Q: The target is an HTH domain-containing protein from Providencia, possibly just one domain of it: MLPTNRKYDRMAMRLSALITRLMAGESLVLSCLAQEFNVSERTLQRDLRERLAYLGVEGRQGCYRLPINTLKAYRDKKMFLPL

The starting design is a 94-residue minibinder: PLPPEGKEEEERRKKMEEEVEKMREEFLKEKEELEKKGASYLELEKFMGDEGMNLIDEAFEKGEDTDEGKVLMAAASYALYELAETYKKRLAAQ

Predicted complex (target, then binder):
């Protein structure tokens, strides 16, 4: 039996918000999100470049988004498989 | 940029899509059963968060570049997407 990890609860909520905003077509600004989620920009970089890398997120200078063709594919198939 | 998929790669991708769809249907069935039992928004969020994080852990164990890992990550994404949607409903109800 694995113990409950409160870090997972916070991480799940954070990742879910990032995924939902990306699916809405938002450009994620890390400095603003760091303030909102009360985490470091490094933590958000890890979220987006490691944990959510499979989504095909692209970013420069602290701004991340799904490319338009990738977003359309996810919406059309309602699947999170990369193109 | 990736080259166009060949016929064998297209069939492999189609199979992965079928596996993801199966996992999504099972997830939604479990969620629906919890809703019928009167689960609160917080209880649903816990279920979805646990499911999503467990699937992410499993995907990393399998290797995120493998077909199995990609399927697991896609399934995790559905759980976490539903978590955020449920959270928004809970906030709107306050």
């Amino acid at each position: 039996m694995l113990p409950t990890n409160r870090k997972y609860d916070r991480m799940a909520m954070r990742l879910s918000a990032l995924i939902t905003r990306l699916m809405a077509g938002e450009s994620l600004v890390l400095s603003c999100l760091a303030q909102e989620f009360n985490v470091s920009e490094r933590t958000l970089q890890r979220d987006l470049r490691e944990r959510l890398a499979y989504l095909g997120v692209e970013g420069r200078q602290g701004c991340y988004r799904l490319p338009i063709n990738t977003l359309k594919a996810y919406r059309d198939k309602k699947m999170f498989l990369p193109l | 940029p990736l080259p166009p998929e060949g016929k064998e790669e297209e069939e492999r991708r189609k199979k992965m899509e079928e596996e993801v769809e199966k996992m999504r249907e099972e997830f939604l069935k479990e969620k629906e059963e919890l809703e019928k039992k009167g689960a609160s928004y917080l209880e649903l969020e816990k279920f979805m968060g646990d499911e999503g994080m467990n699937l992410i852990d499993e995907a990393f164990e399998k290797g995120e570049d493998t077909d199995e890992g990609k399927v697991l990550m896609a399934a995790a994404s559905y759980a976490l997407y539903e978590l955020a949607e449920t959270y928004k409903k809970r906030l709107a109800a306050q």

How does it sit?

A: Binder helix 3 lays L80, Y81, L83 and A84 along the target helix spanning A12 to M23, while its S77 hydrogen-bonds to target Y54. Helix 2 meets target Y8, and helix 1 reaches the target's tail at M79 and L81. The structures and binding effects here, however plausible, are computed rather than measured. Each design is compared with the parent, the best one so far.

Q: Binder E51, in helix 2, has no lasting target contact. Is predicted binding up, down or flat after E51→Y?

A: Up, and this becomes the parent. The tyrosine makes no lasting contact either. Binder L80 and A84 gain backbone hydrogen bonds to target S16, while binder Y78 loses target K78 and its hydrogen bond to M79. Any benefit seems indirect.

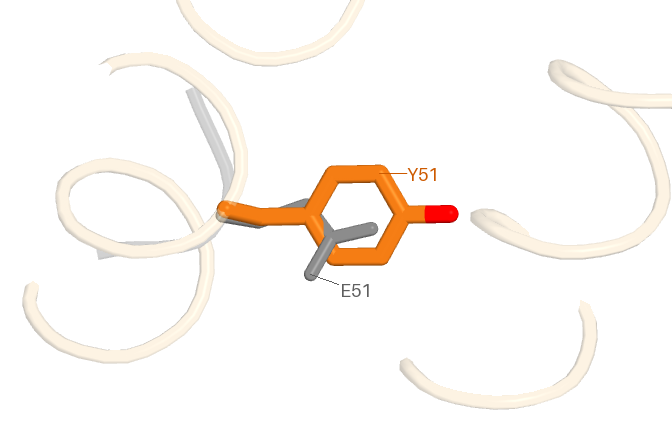
E51→Y, with no target residue near enough to draw; close-ups show old side chains in gray, new ones in orange and target residues in blue. Here and below, any dashes link polar atoms that lie close in one sampled model; the text counts only contacts that most of the models share.

Q: R24, in binder helix 1, only grazes target K78. Would R24→M be expected to hurt the binder's grip?

A: Yes, severely. No reliable pose emerges, and losing so faint a contact does not explain why.

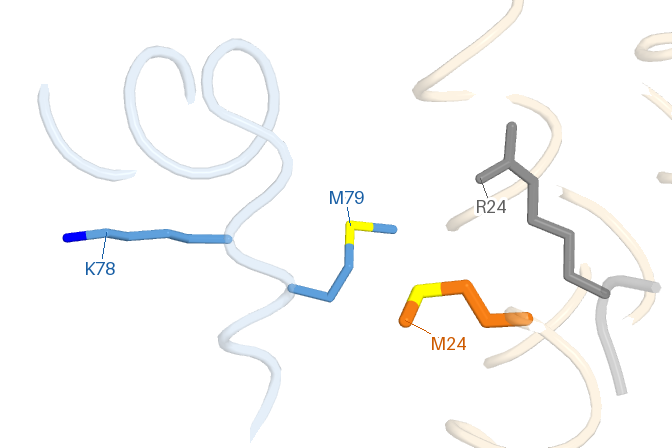
R24→M beside target K78 and M79.

Q: Binder S77 hydrogen-bonds to target Y54 and rests against target F80. Does S77→D improve predicted binding?

A: No, it makes it far worse, with no convincing placement. The small serine sits among largely hydrophobic target residues, where a bulkier, charged group is probably hard to bury.

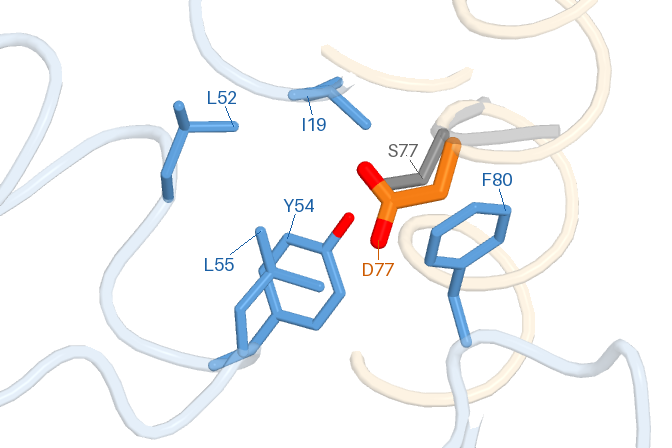
S77→D laid onto the parent's pose, with target I19, L52, Y54, L55 and F80.

Q: F60, in binder helix 2, leans against target R51. Is F60→I predicted to be favourable?

A: No, unfavourable. Isoleucine keeps no stable contact, binder E17 loses target M79, and binder K46 nears the like-charged target R6. An aromatic face may suit arginine better than a branched side chain does.

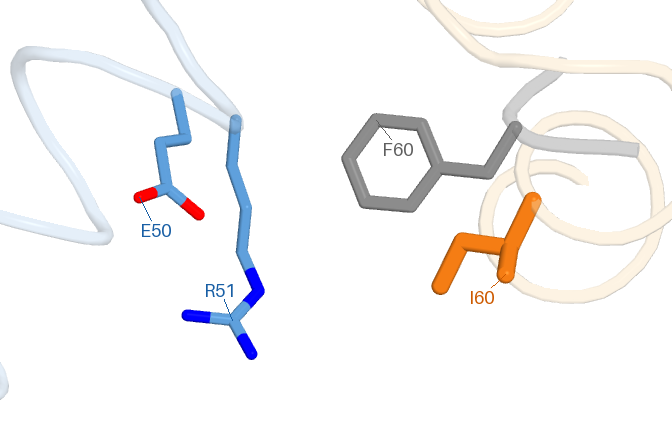
F60→I near target E50 and R51.

Q: Binder D50, in helix 2, lies near the like-charged target D9, and F60 touches target R51. Which way does computed binding go after D50→E/F60→G?

A: It stays about flat, so the parent stands. Glutamate remains near target D9, glycine makes no lasting contact, and binder L83 loses target A12. The ring is evidently dispensable in this combination, so its loss alone may not explain the isoleucine result.

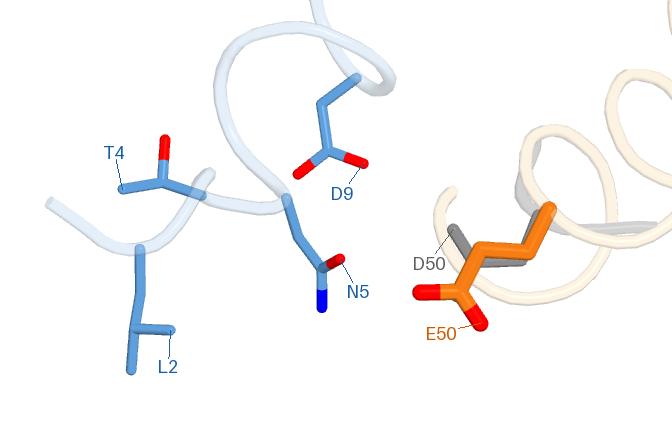
D50→E with target L2, T4, N5 and D9.

Q: Would D50→Y, replacing that acid near target D9, weaken the modelled grip?

A: Yes, greatly, and the pose becomes uncertain. The replacement removes a like-charge pairing, but the ring may be too bulky beside the target's N-terminal segment.

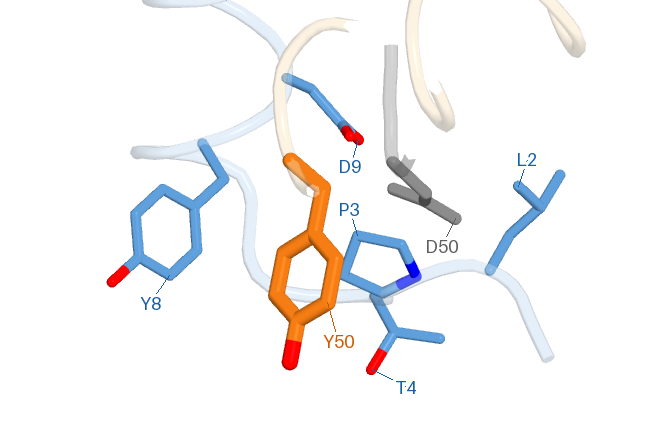
D50→Y with target L2, P3, T4, Y8 and D9.

Q: Binder loop residue E64 brushes target E50 and R51, and A74 in helix 3 nestles against target F80 and L81. Does E64→Y/A74→R improve predicted binding?

A: No, it is far worse, with no trustworthy pose. A long, charged arginine could disrupt alanine's hydrophobic contact, but neither replacement is tested alone.

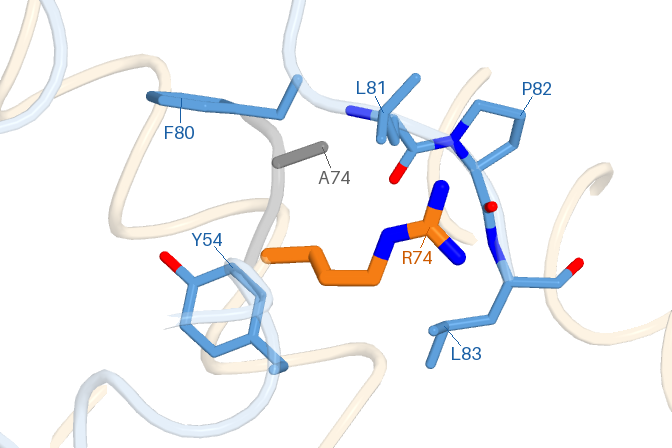
A74→R with target Y54, F80, L81, P82 and L83.

Q: Is S77→N, at the serine touching target Y54 and F80, a favourable change in the predictions?

A: No, strongly unfavourable, and the binder finds no dependable pose. Asparagine is neutral, so charge alone cannot explain the aspartate result. Both probably exceed the room available.

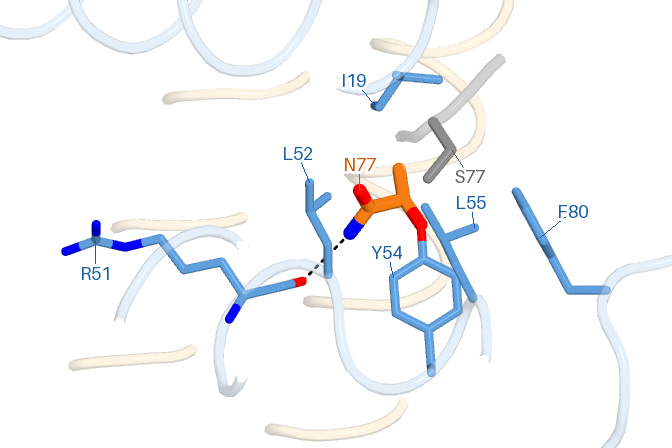
S77→N among target I19, R51, L52, Y54, L55 and F80.

Q: Binder R24 grazes target K78. Binder L80 touches target A12, L15, S16 and I19, with a backbone hydrogen bond to S16. Is predicted binding up, down or flat after R24→M/L80→Q?

A: Up by a large margin, making this the parent. The pose shifts. Binder M24 settles against target M79, while Q80 lies along target S16, I19 and T20 and hydrogen-bonds to T20. Binder E21, M53 and I56 gain target M79, M13 and A12, respectively. Binder R13 loses its hold on target P82 and L83, and E17 its salt bridge to target K77.

Glutamine plausibly suits a partly polar surface, and methionine a hydrophobic partner. Yet R24→M alone fared badly and L80→Q is never tested alone, so the credit belongs to the pair.

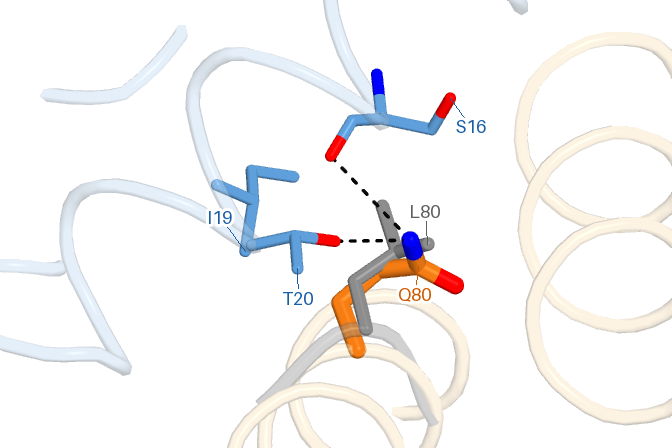
L80→Q with target S16, I19 and T20, the old binder laid onto the new pose.

Q: Binder F60 now touches target Y8, M11, L15 and R51, while S77 bonds to target Y54 and meets Y74. Would F60→I/S77→D hurt the predicted grip?

A: Yes, badly, leaving no credible pose. Each replacement was harmful on an earlier parent, and either could contribute here.

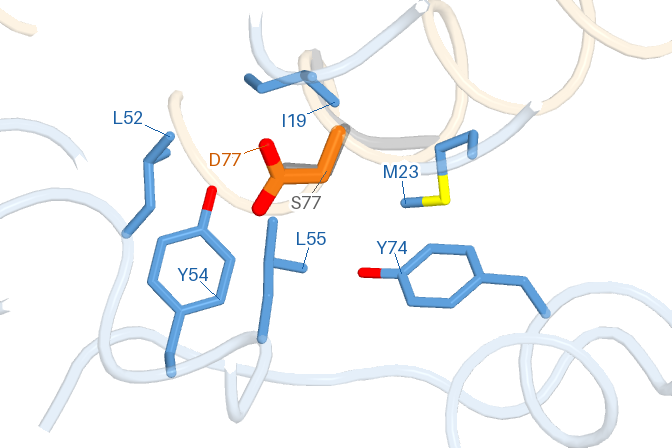
S77→D laid onto the parent's pose, with target I19, M23, L52, Y54, L55 and Y74.

Q: R13, in binder helix 1, skims target L81 and L83. D57, in helix 2, touches target R6 and Y8 and hydrogen-bonds to the backbone of K7 and Y8. Does R13→Q/D57→S improve computed binding?

A: No, it is roughly neutral, and the parent stays. Glutamine skims the same residues, serine only brushes target Y8 and A12, and binder A74 gains target L81. The aspartate's hydrogen bonds appear expendable.

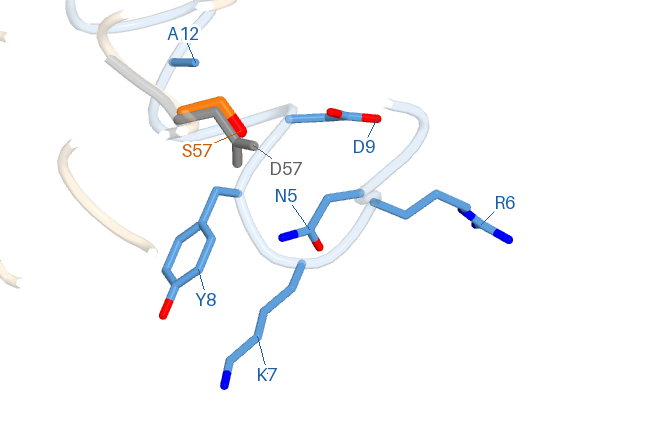
D57→S with target N5, R6, K7, Y8, D9 and A12.

Q: Is S77→D alone predicted to be favourable on this parent, where the serine meets target Y54 and Y74?

A: No, highly unfavourable, with no reliable placement. It does this without F60→I, suggesting that the site remains too tight in the shifted pose.

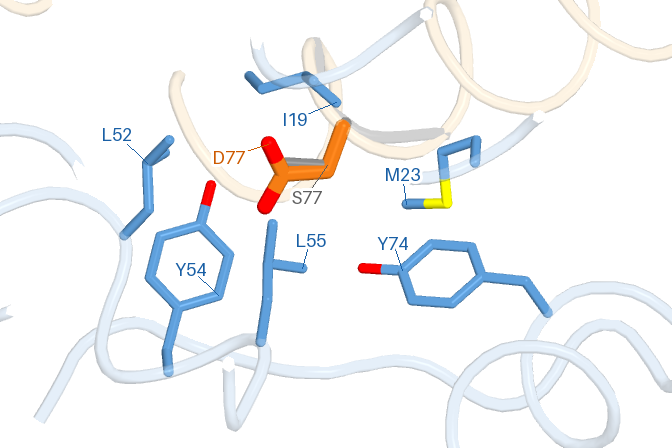
S77→D overlaid on the parent's pose, amid target I19, M23, L52, Y54, L55 and Y74.

Q: E10, in binder helix 1, has no lasting target contact, while D57 holds the target's R6 to Y8 loop. Where does predicted binding go after E10→R/D57→K?

A: It stays roughly flat, so neither is kept. Arginine makes no lasting contact. Lysine touches target Y8 and A12 and forms a salt bridge with target D9, perhaps offsetting the lost hydrogen bonds. Binder Y78 replaces E21 against target M79.

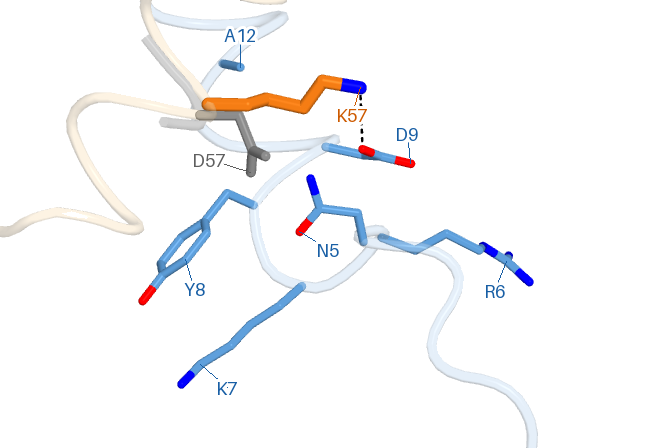
D57→K with target N5, R6, K7, Y8, D9 and A12.

Q: Would F60→I alone, at the ring touching target Y8, M11, L15 and R51, loosen the modelled grip?

A: Yes, it would weaken binding. Isoleucine reaches only target M11 and A12. Binder M73 gains packing with target Y54, but E21 loses target M79, and E64 loses its salt bridge to target R51. The shorter side chain probably cannot span this patch.

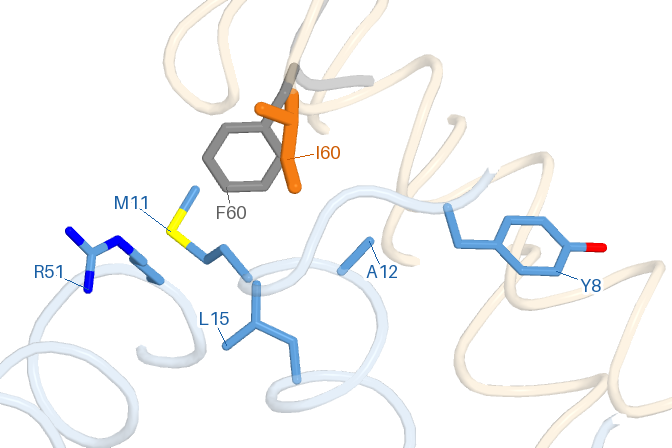
F60→I with target Y8, M11, A12, L15 and R51.

Q: Binder R13 skims target L81 and L83, and F60 covers that same Y8 patch. Does R13→G/F60→Y improve predicted binding?

A: No, it makes it far worse. The pose shifts and neither new residue keeps a stable contact. Binder E17 loses target L81, and E64 loses target R51. The added hydroxyl may fit poorly, or glycine may loosen helix 1; this design cannot separate the two.

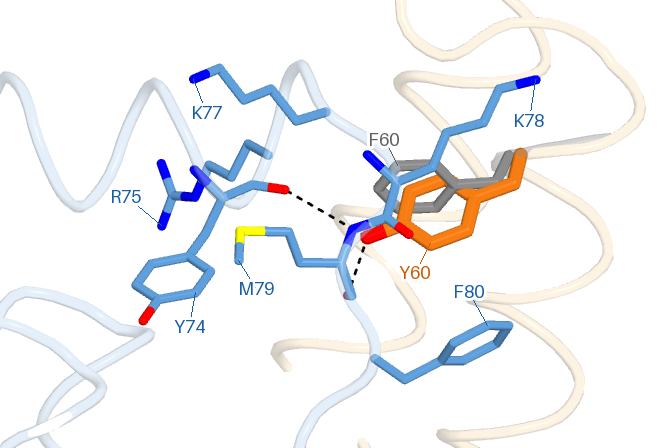
F60→Y with target Y74, R75 and K77 to F80, the old binder laid onto the new pose.

Q: In binder helix 1, E21 rests against target M79 and E30 has no lasting contact. Is E21→Q/E30→D favourable in the predictions?

A: Neutral, neither favourable nor harmful, so the parent stays. Glutamine only brushes target M79, aspartate stays out of contact, and binder M24 gains target K77. Neither glutamate seems essential.

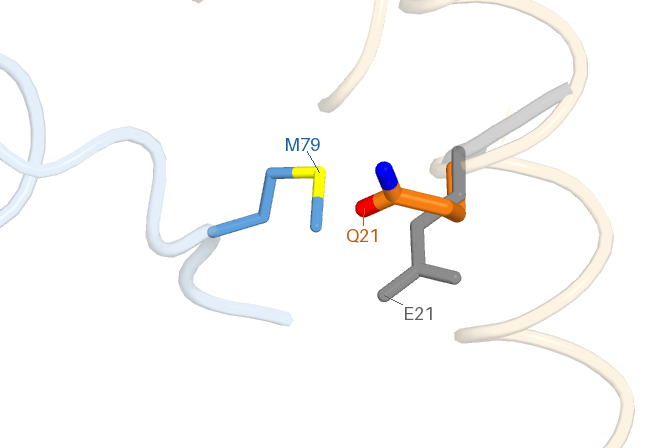
E21→Q beside target M79.

Q: Which design comes out best?

A: The one carrying E51→Y/R24→M/L80→Q. It is predicted to bind far better than the start, with a confidently modelled interface.

Its sequence is: PLPPEGKEEEERRKKMEEEVEKMMEEFLKEKEELEKKGASYLELEKFMGDYGMNLIDEAFEKGEDTDEGKVLMAAASYAQYELAETYKKRLAAQ

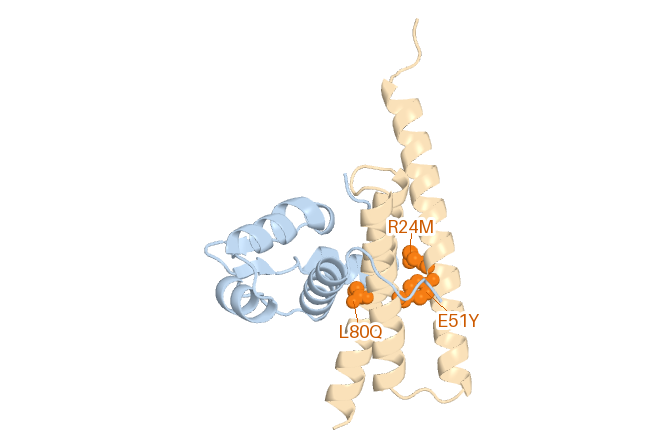
The final complex, with the target pale blue, the binder pale orange and side chains that differ from the start as orange spheres.

Q: What does this target want from a binder?

A: The predictions favour a small serine at binder position 77, hydrogen-bonded to target Y54, and phenylalanine at 60, spanning target Y8, M11, L15 and R51. They favour glutamine at 80, bonded to target T20, together with methionine at 24 against target M79. Tyrosine at 51 helps without an evident contact. Binder M53, I56, Y81 and A84 supply hydrophobic packing along the target's A12 to A24 helix, though they were never varied.

Position 57 appears tolerant, as do the conservative changes tried at 21 and 30. The predictions argue against aspartate or asparagine at 77, isoleucine at 60, tyrosine at 50, methionine at 24 without glutamine at 80, and the pairs E64→Y/A74→R and R13→G/F60→Y.